# Mutating a minibinder against CTP:molybdopterin cytidylyltransferase

The target is CTP:molybdopterin cytidylyltransferase from Euzebya.

Target sequence: MSAPGIRDVAGVVLAAGAGRRMGGPKALVELGGTPLVVMATRALVEGGCAPVGVVTGSAGDRVAGVLVNDAVGRGATIVPNDRWEEGQATSVAVGLSWAAGRGVGGVLLHLVDLPGVGPAAVARLLRAREEAHPGVQAWVATYGGHPRNPVLLAADAFEDVMAGLAGDRGARGWLDTHPEVVQHVACDDVAVPDDLDTPDDLDTWTRSTHEEIRR

Starting binder sequence: SAPPGQVDPDDVRELRWVLRMLDRLKRRGLGSPGARAVYEELVLIAEHLTVRIVRAARDEARRAQ

This is the structural model for those sequences.
């Protein structure tokens, strides 16, 4: 009776990309000595997701290696995407399929390139689902009123979202066409939404962190 | 996850879900490269799950000897 159930929300880290603009797999880029994939996994686990899966691709063995060496990350399931080169939609499809097999009530999709989105933002999305009016099927983090990531999807939306992935817009396509079932969750006070995509972004992120520390 | 050598009910649940989705996607059409890529990924997932389930079932049968 320790299996996940409909009250649980699975966490999924999308970690398959080659990181070509970074010169290598973004999941393995370190911020403050910690790989981005470990940061994202910790955010999901410590924020309250269970179970947590990590969708891997170009560097799957190395990603598994850094996770097994982390006290929190070793509890995550590695979920390989053999077709990661075919686009991000295939990684979302792998994540949704895995979550559907878990018997959970929802899935929270997180990205490795959002190091400023930690456990507090994850916990807020989970609470928003717990408190939502009937009929809400998705909870989207917003920053300055702009919907971005991460995204929490109710399990009763998994099939329709998967079908929308086939429309080449990933989960965004379904979200954009179903605003009546989407709740925006403001995360401005608990997260910094800046993504990390290039080496210049890494330098900017490092400088911003130092400025926060000086205060 | 199930003990080694036993069929994992999560694998069976996922396989059932994937097979349902493959049927749905095929009925709607695979007219775009993105739709075909998602469909082909689900086929790979179904194949992997099938191999894993069959291997576990075989191991269960051997332990019963």
């Amino acid at each position: 009776m320790s299996a996940p159930g409909i009250r649980d929300v699975a966490g999924v880290v999308l970690a398959a990309g080659a990181g070509r603009r970074m010169g290598g797999p973004k999941a393995l880029v370190e911020l403050g000595g910690t790989p981005l994939v470990v940061m994202a996994t910790r955010a999901l686990v410590e924020g309250g997701c269970a179970p947590v899966g990590v969708v891997t691709g170009s560097a799957g063995d190395r990603v598994a290696g850094v996770l097994v060496n982390d006290a929190v990350g070793r509890g995550a399931t590695i979920v390989p995407n053999d077709r990661w080169e075919e686009g991000q939609a295939t990684s979302v499809a792998v994540g949704l399929s895995w979550a559907a097999g878990r018997g959970v009530g929802g899935v929270l999709l997180h990205l490795v390139d959002l190091p400023g989105v930690g456990p507090a933002a994850v916990a807020r999305l989970l609470r928003a689902r717990e408190e939502a009016h009937p009929g809400v099927q998705a909870w989207v983090a917003t920053y300055g009123g702009h919907p971005r990531n991460p995204v929490l999807l109710a399990a009763d939306a998994f099939e329709d979202v998967m079908a929308g992935l086939a429309g080449d817009r990933g989960a965004r396509g379904w979200l954009d066409t179903h605003p009546e079932v989407v709740q925006h969750v403001a995360c401005d006070d608990v997260a910094v939404p800046d993504d990390l995509d290039t080496p210049d972004d890494l330098d900017t992120w490092t400088r911003s962190t130092h400025e926060e520390i000086r205060r | 996850s199930a003990p080694p050598g036993q069929v994992d009910p999560d694998d069976v649940r996922e396989l059932r879900w994937v097979l349902r989705m493959l049927d749905r996607l095929k009925r709607r059409g695979l007219g775009s490269p993105g739709a075909r890529a998602v469909y082909e990924e689900l086929v790979l997932i179904a194949e992997h799950l099938t191999v894993r389930i069959v291997r576990a079932a075989r191991d269960e049968a051997r332990r019963a000897q």

Nothing here is measured: every structure and every outcome is a computed prediction.

## 1. R20L and D59E

Do R20L and D59E make the binder bind the target better? Yes, predicted binding goes up, and this mutant becomes the incumbent, the design on which further mutations are made.

Arg20, on the binder's first helix, forms a salt bridge with target Glu159, whereas Leu20 has no steady partner. Position 59, on the second helix, makes no lasting contact as either acid. The contacts do not explain the gain, and neither mutation can be credited alone.

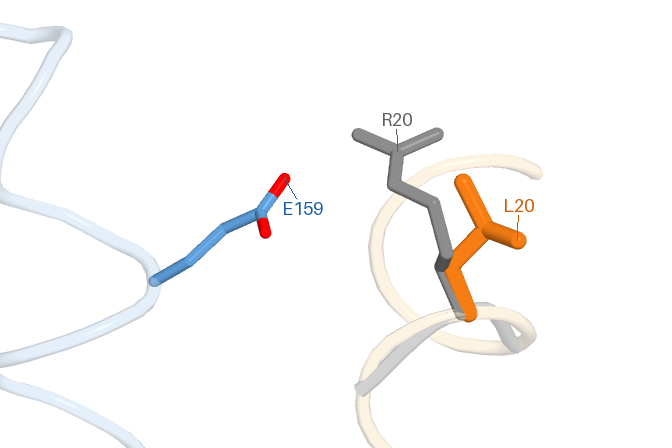
R20L beside target Glu159, with the old side chain in gray, the new one in orange and the target in blue. Dashes in these pictures mark polar contacts in a single prediction; the text goes by what most predictions agree on, which may be fewer bonds.

## 2. D10Y and E40D

Would you expect D10Y and E40D to loosen the binder's hold? Yes, the modelled hold loosens greatly, and both are dropped.

On the first helix, Tyr10 touches target Pro4 and Arg102 but cannot keep Asp10's salt bridge to that arginine. On the second, the shorter Asp40 still meets target Arg83 without Glu40's salt bridge. Binder Arg13 also loses its hydrogen bond to target Gly101. The lost charge pairs plausibly outweigh the added packing.

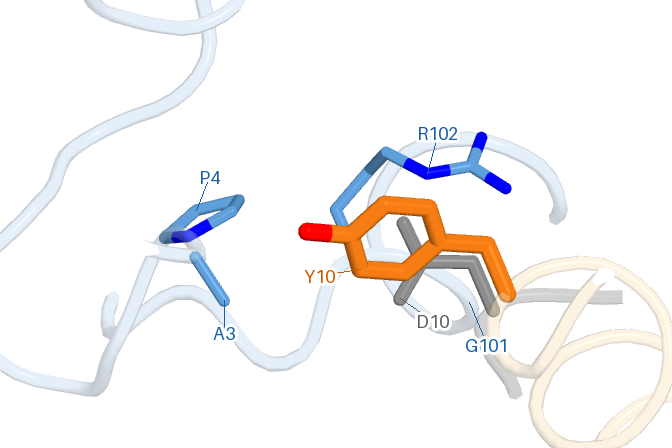
D10Y with target Ala3, Pro4, Gly101 and Arg102.

## 3. W17F

Where does the W17F mutant stand relative to the incumbent? It falls far behind in predicted binding, so Trp17 stays.

From the first helix, Trp17 lies against target Ser97, Ala100, Phe158, Glu159 and Met162. With phenylalanine, the binder cannot be placed reliably. The smaller ring probably fills this largely nonpolar patch less well.

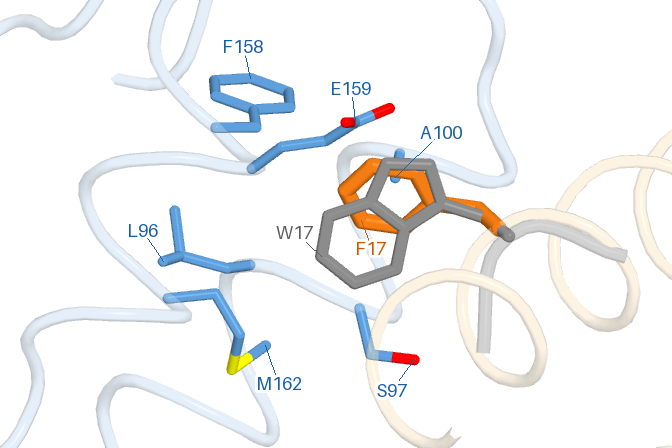
W17F overlaid on the incumbent's pose, near target Ser97, Ala100, Phe158 and Met162.

## 4. I45A

Does I45A improve binding? No, the mutant is predicted to bind far worse and is set aside.

Ile45, on the binder's second helix, rests against target Val94, and with alanine the binding arrangement becomes uncertain. A lone methyl group is likely too short to maintain this hydrophobic contact.

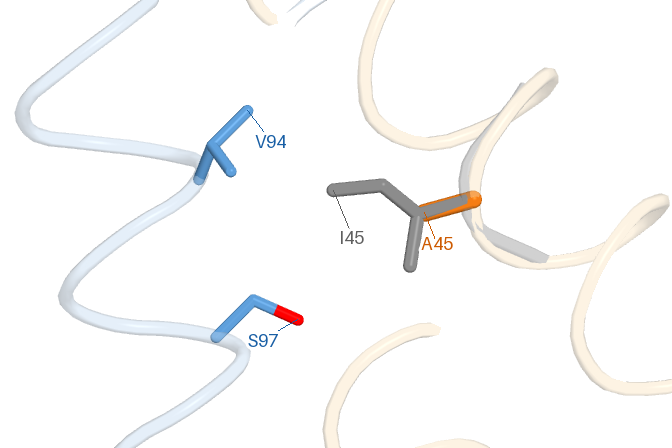
I45A beside target Val94 and Ser97.

## 5. E41R and L44V

Should E41R and L44V weaken the binder's grip? Yes, the computed grip is much weaker, and neither is kept.

Both sit on the second helix. Glu41 hydrogen-bonds to the backbone of target Arg83 and touches Val94, while binder Leu44 lies against target Asp82 and Arg83. Arginine might seem a better neighbor for Asp82, yet the mutant has no dependable pose. Its bulk or inability to accept a hydrogen bond may be responsible, as may valine's shorter reach.

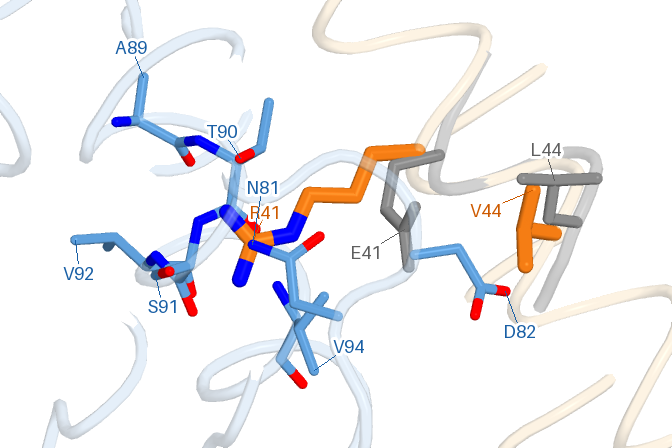
E41R and L44V overlaid on the incumbent's pose, near target Asn81, Asp82, Thr90 and Val94.

## 6. R13W

How does R13W compare with the incumbent? It trails by a wide margin in predicted binding and is discarded.

Arg13, on the first helix, touches target Gly101 and Gly103 and hydrogen-bonds to the Gly101 backbone. Trp13 only grazes Gly101. A flexible hydrogen-bond donor seems to suit the end of this target helix better than a rigid ring does.

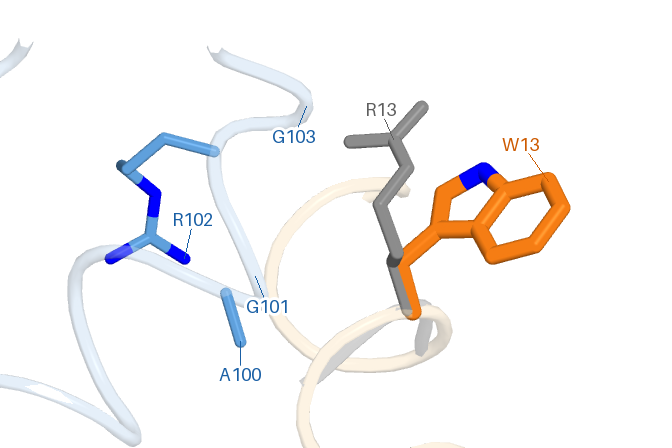
R13W with target Ala100, Gly101, Arg102 and Gly103.

## 7. R24Y and V38I

Do R24Y and V38I strengthen binding? No, predicted binding drops sharply, and the incumbent stands.

Arg24, on the first helix, forms salt bridges with target Glu159 and Asp160. Val38, on the second, nestles against target Ala89 and Leu165. The mutant's placement is unresolved. Tyrosine removes a complementary charge and isoleucine may crowd a snug site, but their effects cannot be separated.

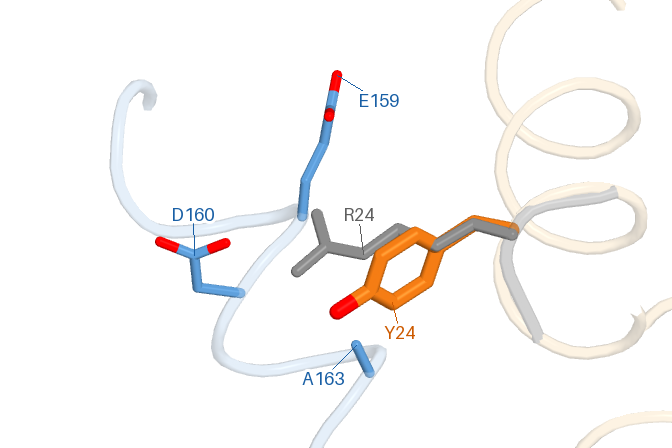
R24Y overlaid on the incumbent's pose, near target Glu159, Asp160 and Ala163.

## 8. E14L

Would you expect E14L to loosen the hold? Yes, the predicted hold is far looser, so the mutation is rejected.

Glu14, on the first helix, hydrogen-bonds to target Ser97 and the Trp98 backbone, touches Gly101 and pairs with the charge of Arg102. No trustworthy pose emerges with leucine, whose side chain can make none of those polar links. This site appears to need a polar group.

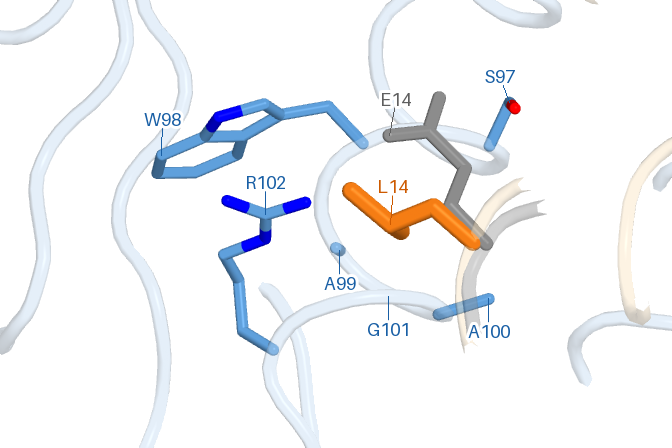
E14L overlaid on the incumbent's pose, near target Ser97, Trp98, Gly101 and Arg102.

## 9. H48R

Where does H48R place against the incumbent? It moves ahead in predicted binding and becomes the new incumbent.

His48, on the second helix, has no steady partner. Arg48 forms a salt bridge with target Asp82 and a hydrogen bond to the Pro80 backbone, so its length and charge probably suit this loop. Nearby, binder Val38 gains contact with target Thr90 and binder Glu41 with target Asp82, while binder Leu44 parts from target Arg83.

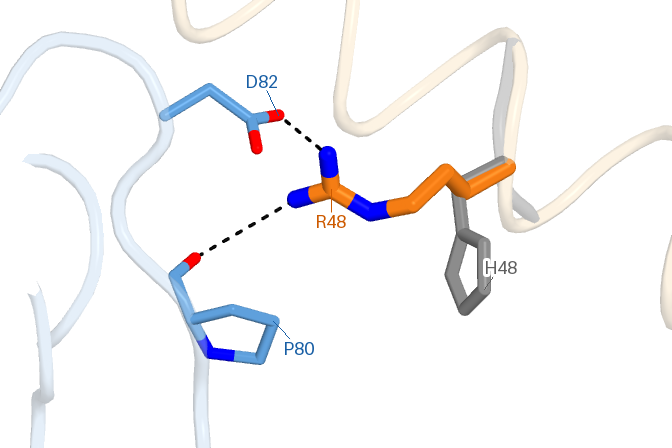
H48R beside target Pro80 and Asp82.

## 10. E41R and L44V

With Arg48 in the binder, do E41R and L44V improve binding? No, modelled binding is again far worse, and both are dropped.

In this incumbent, Glu41 touches target Asn81, Asp82, Arg83 and Val94 and hydrogen-bonds to the backbones of Asp82 and Arg83. Binder Leu44 also meets Asp82. The mutant cannot be positioned with confidence, suggesting that Arg48 does not compensate for disturbing these loop contacts.

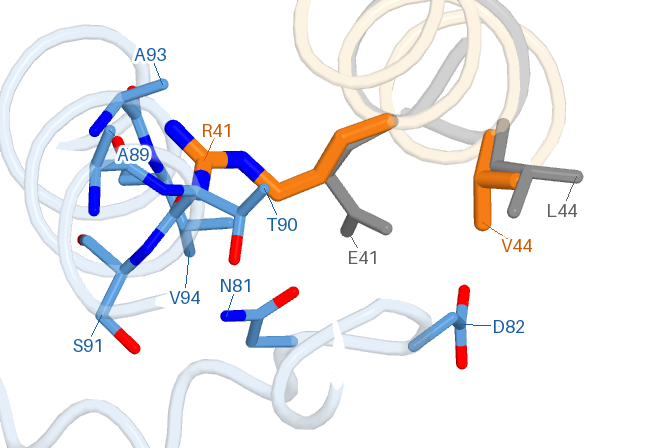
E41R and L44V overlaid on the incumbent's pose, near target Asn81, Asp82, Ala93 and Val94.

## 11. M21I and R24K

Are M21I and R24K likely to slacken the grip? Yes, the predicted grip weakens, and neither is carried forward.

On the first helix, Ile21 keeps Met21's contacts with target Glu159 and Met162. Lys24 pairs with target Glu159 but loses Arg24's bridge to Asp160 and contact with Ala163. Elsewhere, binder Trp17 gains target Leu96, and binder Arg48 loses its bond to target Pro80. Arginine's broad tip may span the two acids better, though M21I could also contribute.

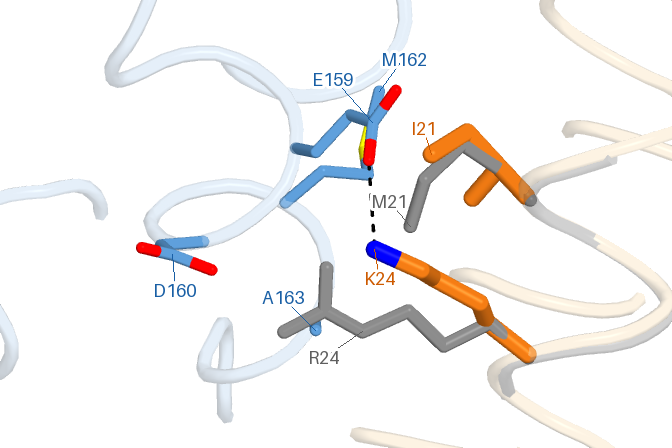
M21I and R24K with target Glu159, Asp160, Met162 and Ala163.

## 12. A35I and R48Q

Where do A35I and R48Q leave the binder? Its predicted binding is far behind the incumbent's, so both are discarded.

On the second helix, Ala35 has no steady contact, while Arg48 engages target Pro80 and Asp82. The mutant yields no reliable complex. Neutral glutamine cannot keep the salt bridge, but earlier designs lack it too, so added bulk at position 35 may also matter.

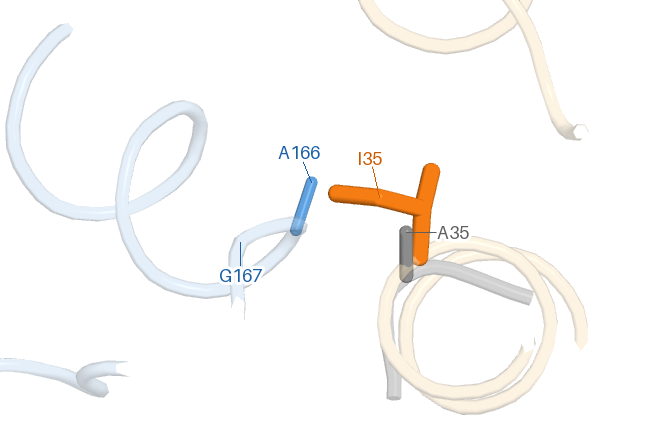
A35I overlaid on the incumbent's pose, near target Ala166 and Gly167.

## 13. D10H and R13W

Do D10H and R13W help the binder bind? No, computed binding falls steeply, and the incumbent remains.

These first-helix mutations replace Asp10, which pairs with target Arg102, and Arg13, which bonds to the backbone of target Gly101. The resulting pose is too uncertain to interpret. R13W is already damaging alone in an earlier design, so histidine's share is unknown.

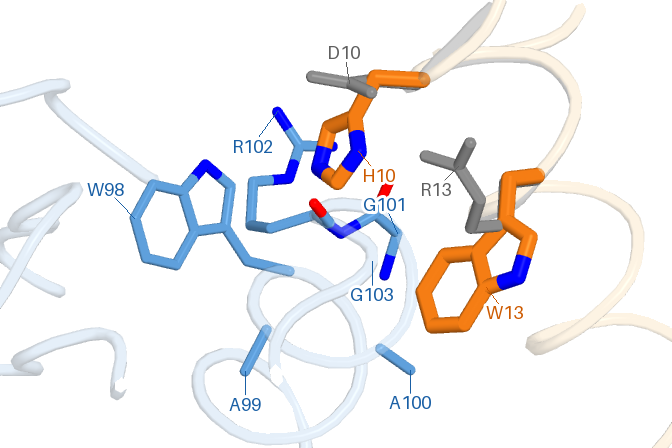
R13W and D10H overlaid on the incumbent's pose, near target Gly101, Arg102 and Gly103.

## 14. W17F

Would W17F loosen the hold now that the binder carries Arg48? Yes, the predicted hold is much looser, and tryptophan is retained.

Here Phe17 touches the same target residues as Trp17, including Phe158 and Met162. Across the interface, binder Glu41 stops packing against target Asp82, and binder Arg48 loses its bond to target Pro80. Keeping the same neighbors is apparently insufficient, perhaps because the smaller ring buries less surface.

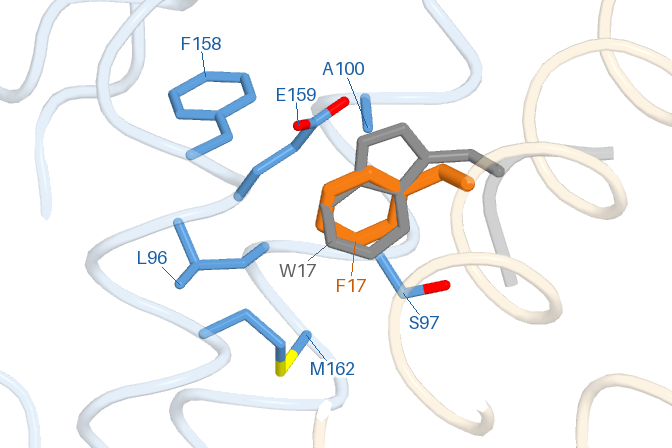
W17F among target Leu96, Ser97, Ala100, Phe158, Glu159 and Met162.

## 15. W17R and L42K

How does a mutant with W17R and L42K fare against the incumbent? It lands far behind in predicted binding and is dropped.

Trp17 and Leu42 converge on target Met162 from the binder's two helices. With both replaced, no convincing pose appears. Burying positive charges against this nonpolar surface is probably costly, even with target Glu159 nearby.

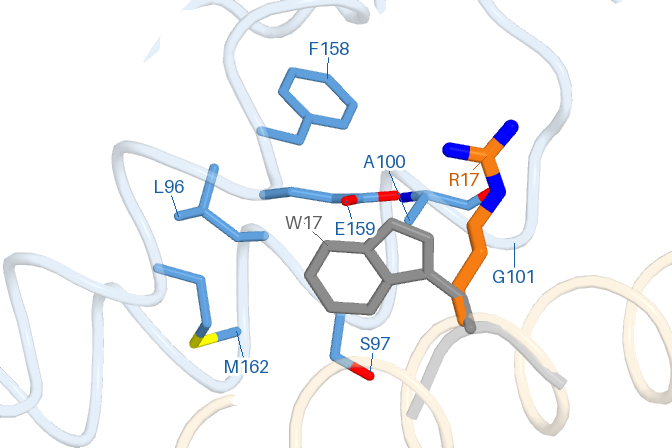
W17R overlaid on the incumbent's pose, near target Ala100, Phe158, Glu159 and Met162.

## 16. E14Q and R28Q

Do E14Q and R28Q make binding stronger? Yes, predicted binding rises, and this mutant takes over as the incumbent.

Both lie on the first helix. Gln14 keeps the hydrogen bond to target Ser97, loses the one to Trp98 and trades the Arg102 salt bridge for a hydrogen bond. Where Arg28 simply touches target Ala163, Gln28 hydrogen-bonds to its backbone. Binder Arg48 loses its bond to target Pro80. Either mutation could drive the gain, but position 14 seems to need hydrogen bonding more than charge.

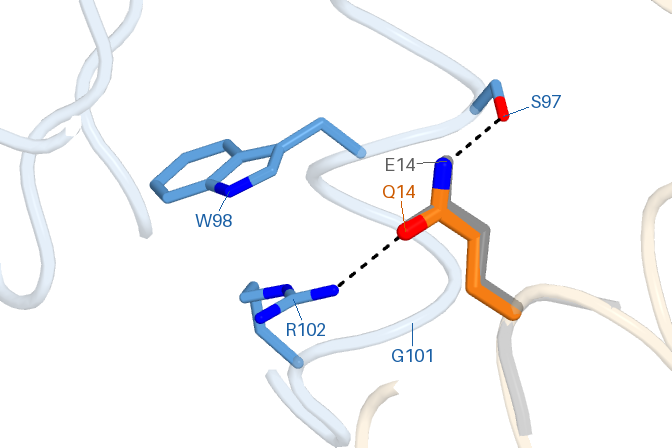
E14Q with target Ser97, Trp98, Gly101 and Arg102.

## 17. W17L and A35M

Would you expect W17L and A35M to weaken the grip? Yes, the modelled grip weakens greatly, and neither is kept.

Leucine preserves the hydrophobic character of binder Trp17 but lacks the broad ring that spans target Ala100, Phe158 and Met162. Binder Ala35 has no steady contact to lose. The mutant's position is left in doubt. Lost packing is a likely cause, though the larger Met35 may contribute.

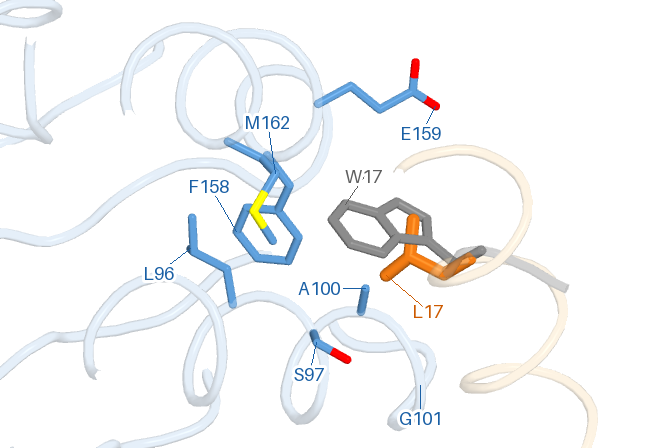
W17L overlaid on the incumbent's pose, near target Ser97, Ala100, Phe158 and Met162.

## 18. Q14L and L42E

Where does the mutant with Q14L and L42E stand? It is far behind the incumbent in predicted binding and is rejected.

The binder adopts a different pose. Leu14 touches target Gly103, in place of Gln14's hydrogen bonds to Ser97 and Arg102. Glu42 forms a salt bridge with target Arg102, in place of Leu42's packing against Met162. Reversing the polarity of both positions plausibly undermines the original fit by more than the new bridge repays.

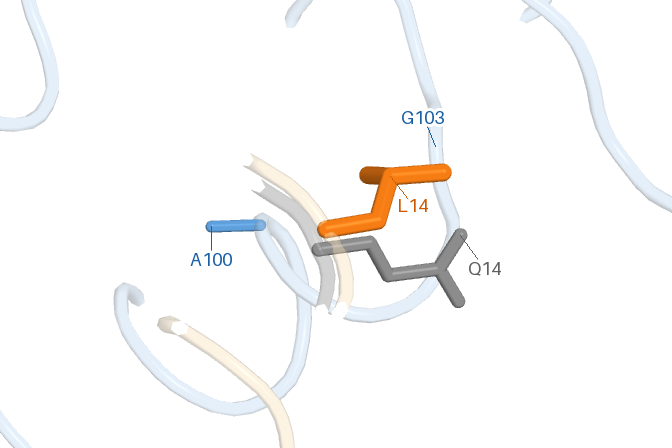
Q14L near target Ala100 and Gly103, with the incumbent overlaid on the mutant's pose.

## What the predictions favor

The best design overall is mutant 16, which carries E14Q, R20L, R28Q, H48R and D59E. It is predicted to bind far better than the starting design, with a confidently modelled interface.

Final binder sequence: SAPPGQVDPDDVRQLRWVLLMLDRLKRQGLGSPGARAVYEELVLIAERLTVRIVRAAREEARRAQ

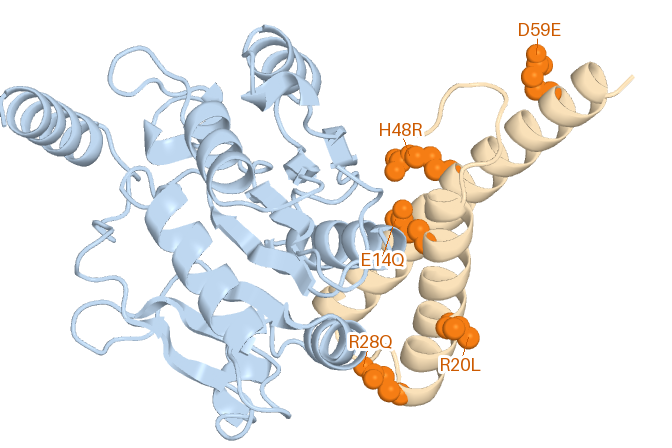
The whole final complex, with the target in pale blue, the binder in pale orange and side chains that differ from the start as orange spheres.

The predictions favor a hydrophobic center. Binder Trp17 covers the target patch around Ala100, Phe158 and Met162, and binder Ile45 meets target Val94. Shrinking either alone is very costly. Binder Met21, Val38, Leu42 and Leu44 add packing, although the evidence for each comes only from paired mutations.

Around that center, they favor matched polar groups. On the first helix, these are an acid at 10 for target Arg102, arginine at 13 for the Gly101 backbone, glutamine or glutamate at 14 for Ser97 and Arg102, arginine at 24 for Glu159 and Asp160, and possibly glutamine at 28 for the Ala163 backbone. On the second helix, Glu40 and Glu41 engage the target loop around Asp82 and Arg83. Arginine at 48, which pairs with target Asp82, is the only gain traced to a single mutation.

The predictions argue against smaller side chains at 17 and 45, tryptophan at 13 and leucine at 14. More tentatively, they disfavor putting charges in the hydrophobic center, reversing the charge at 41 and giving up the salt bridges at 10, 24 and 40.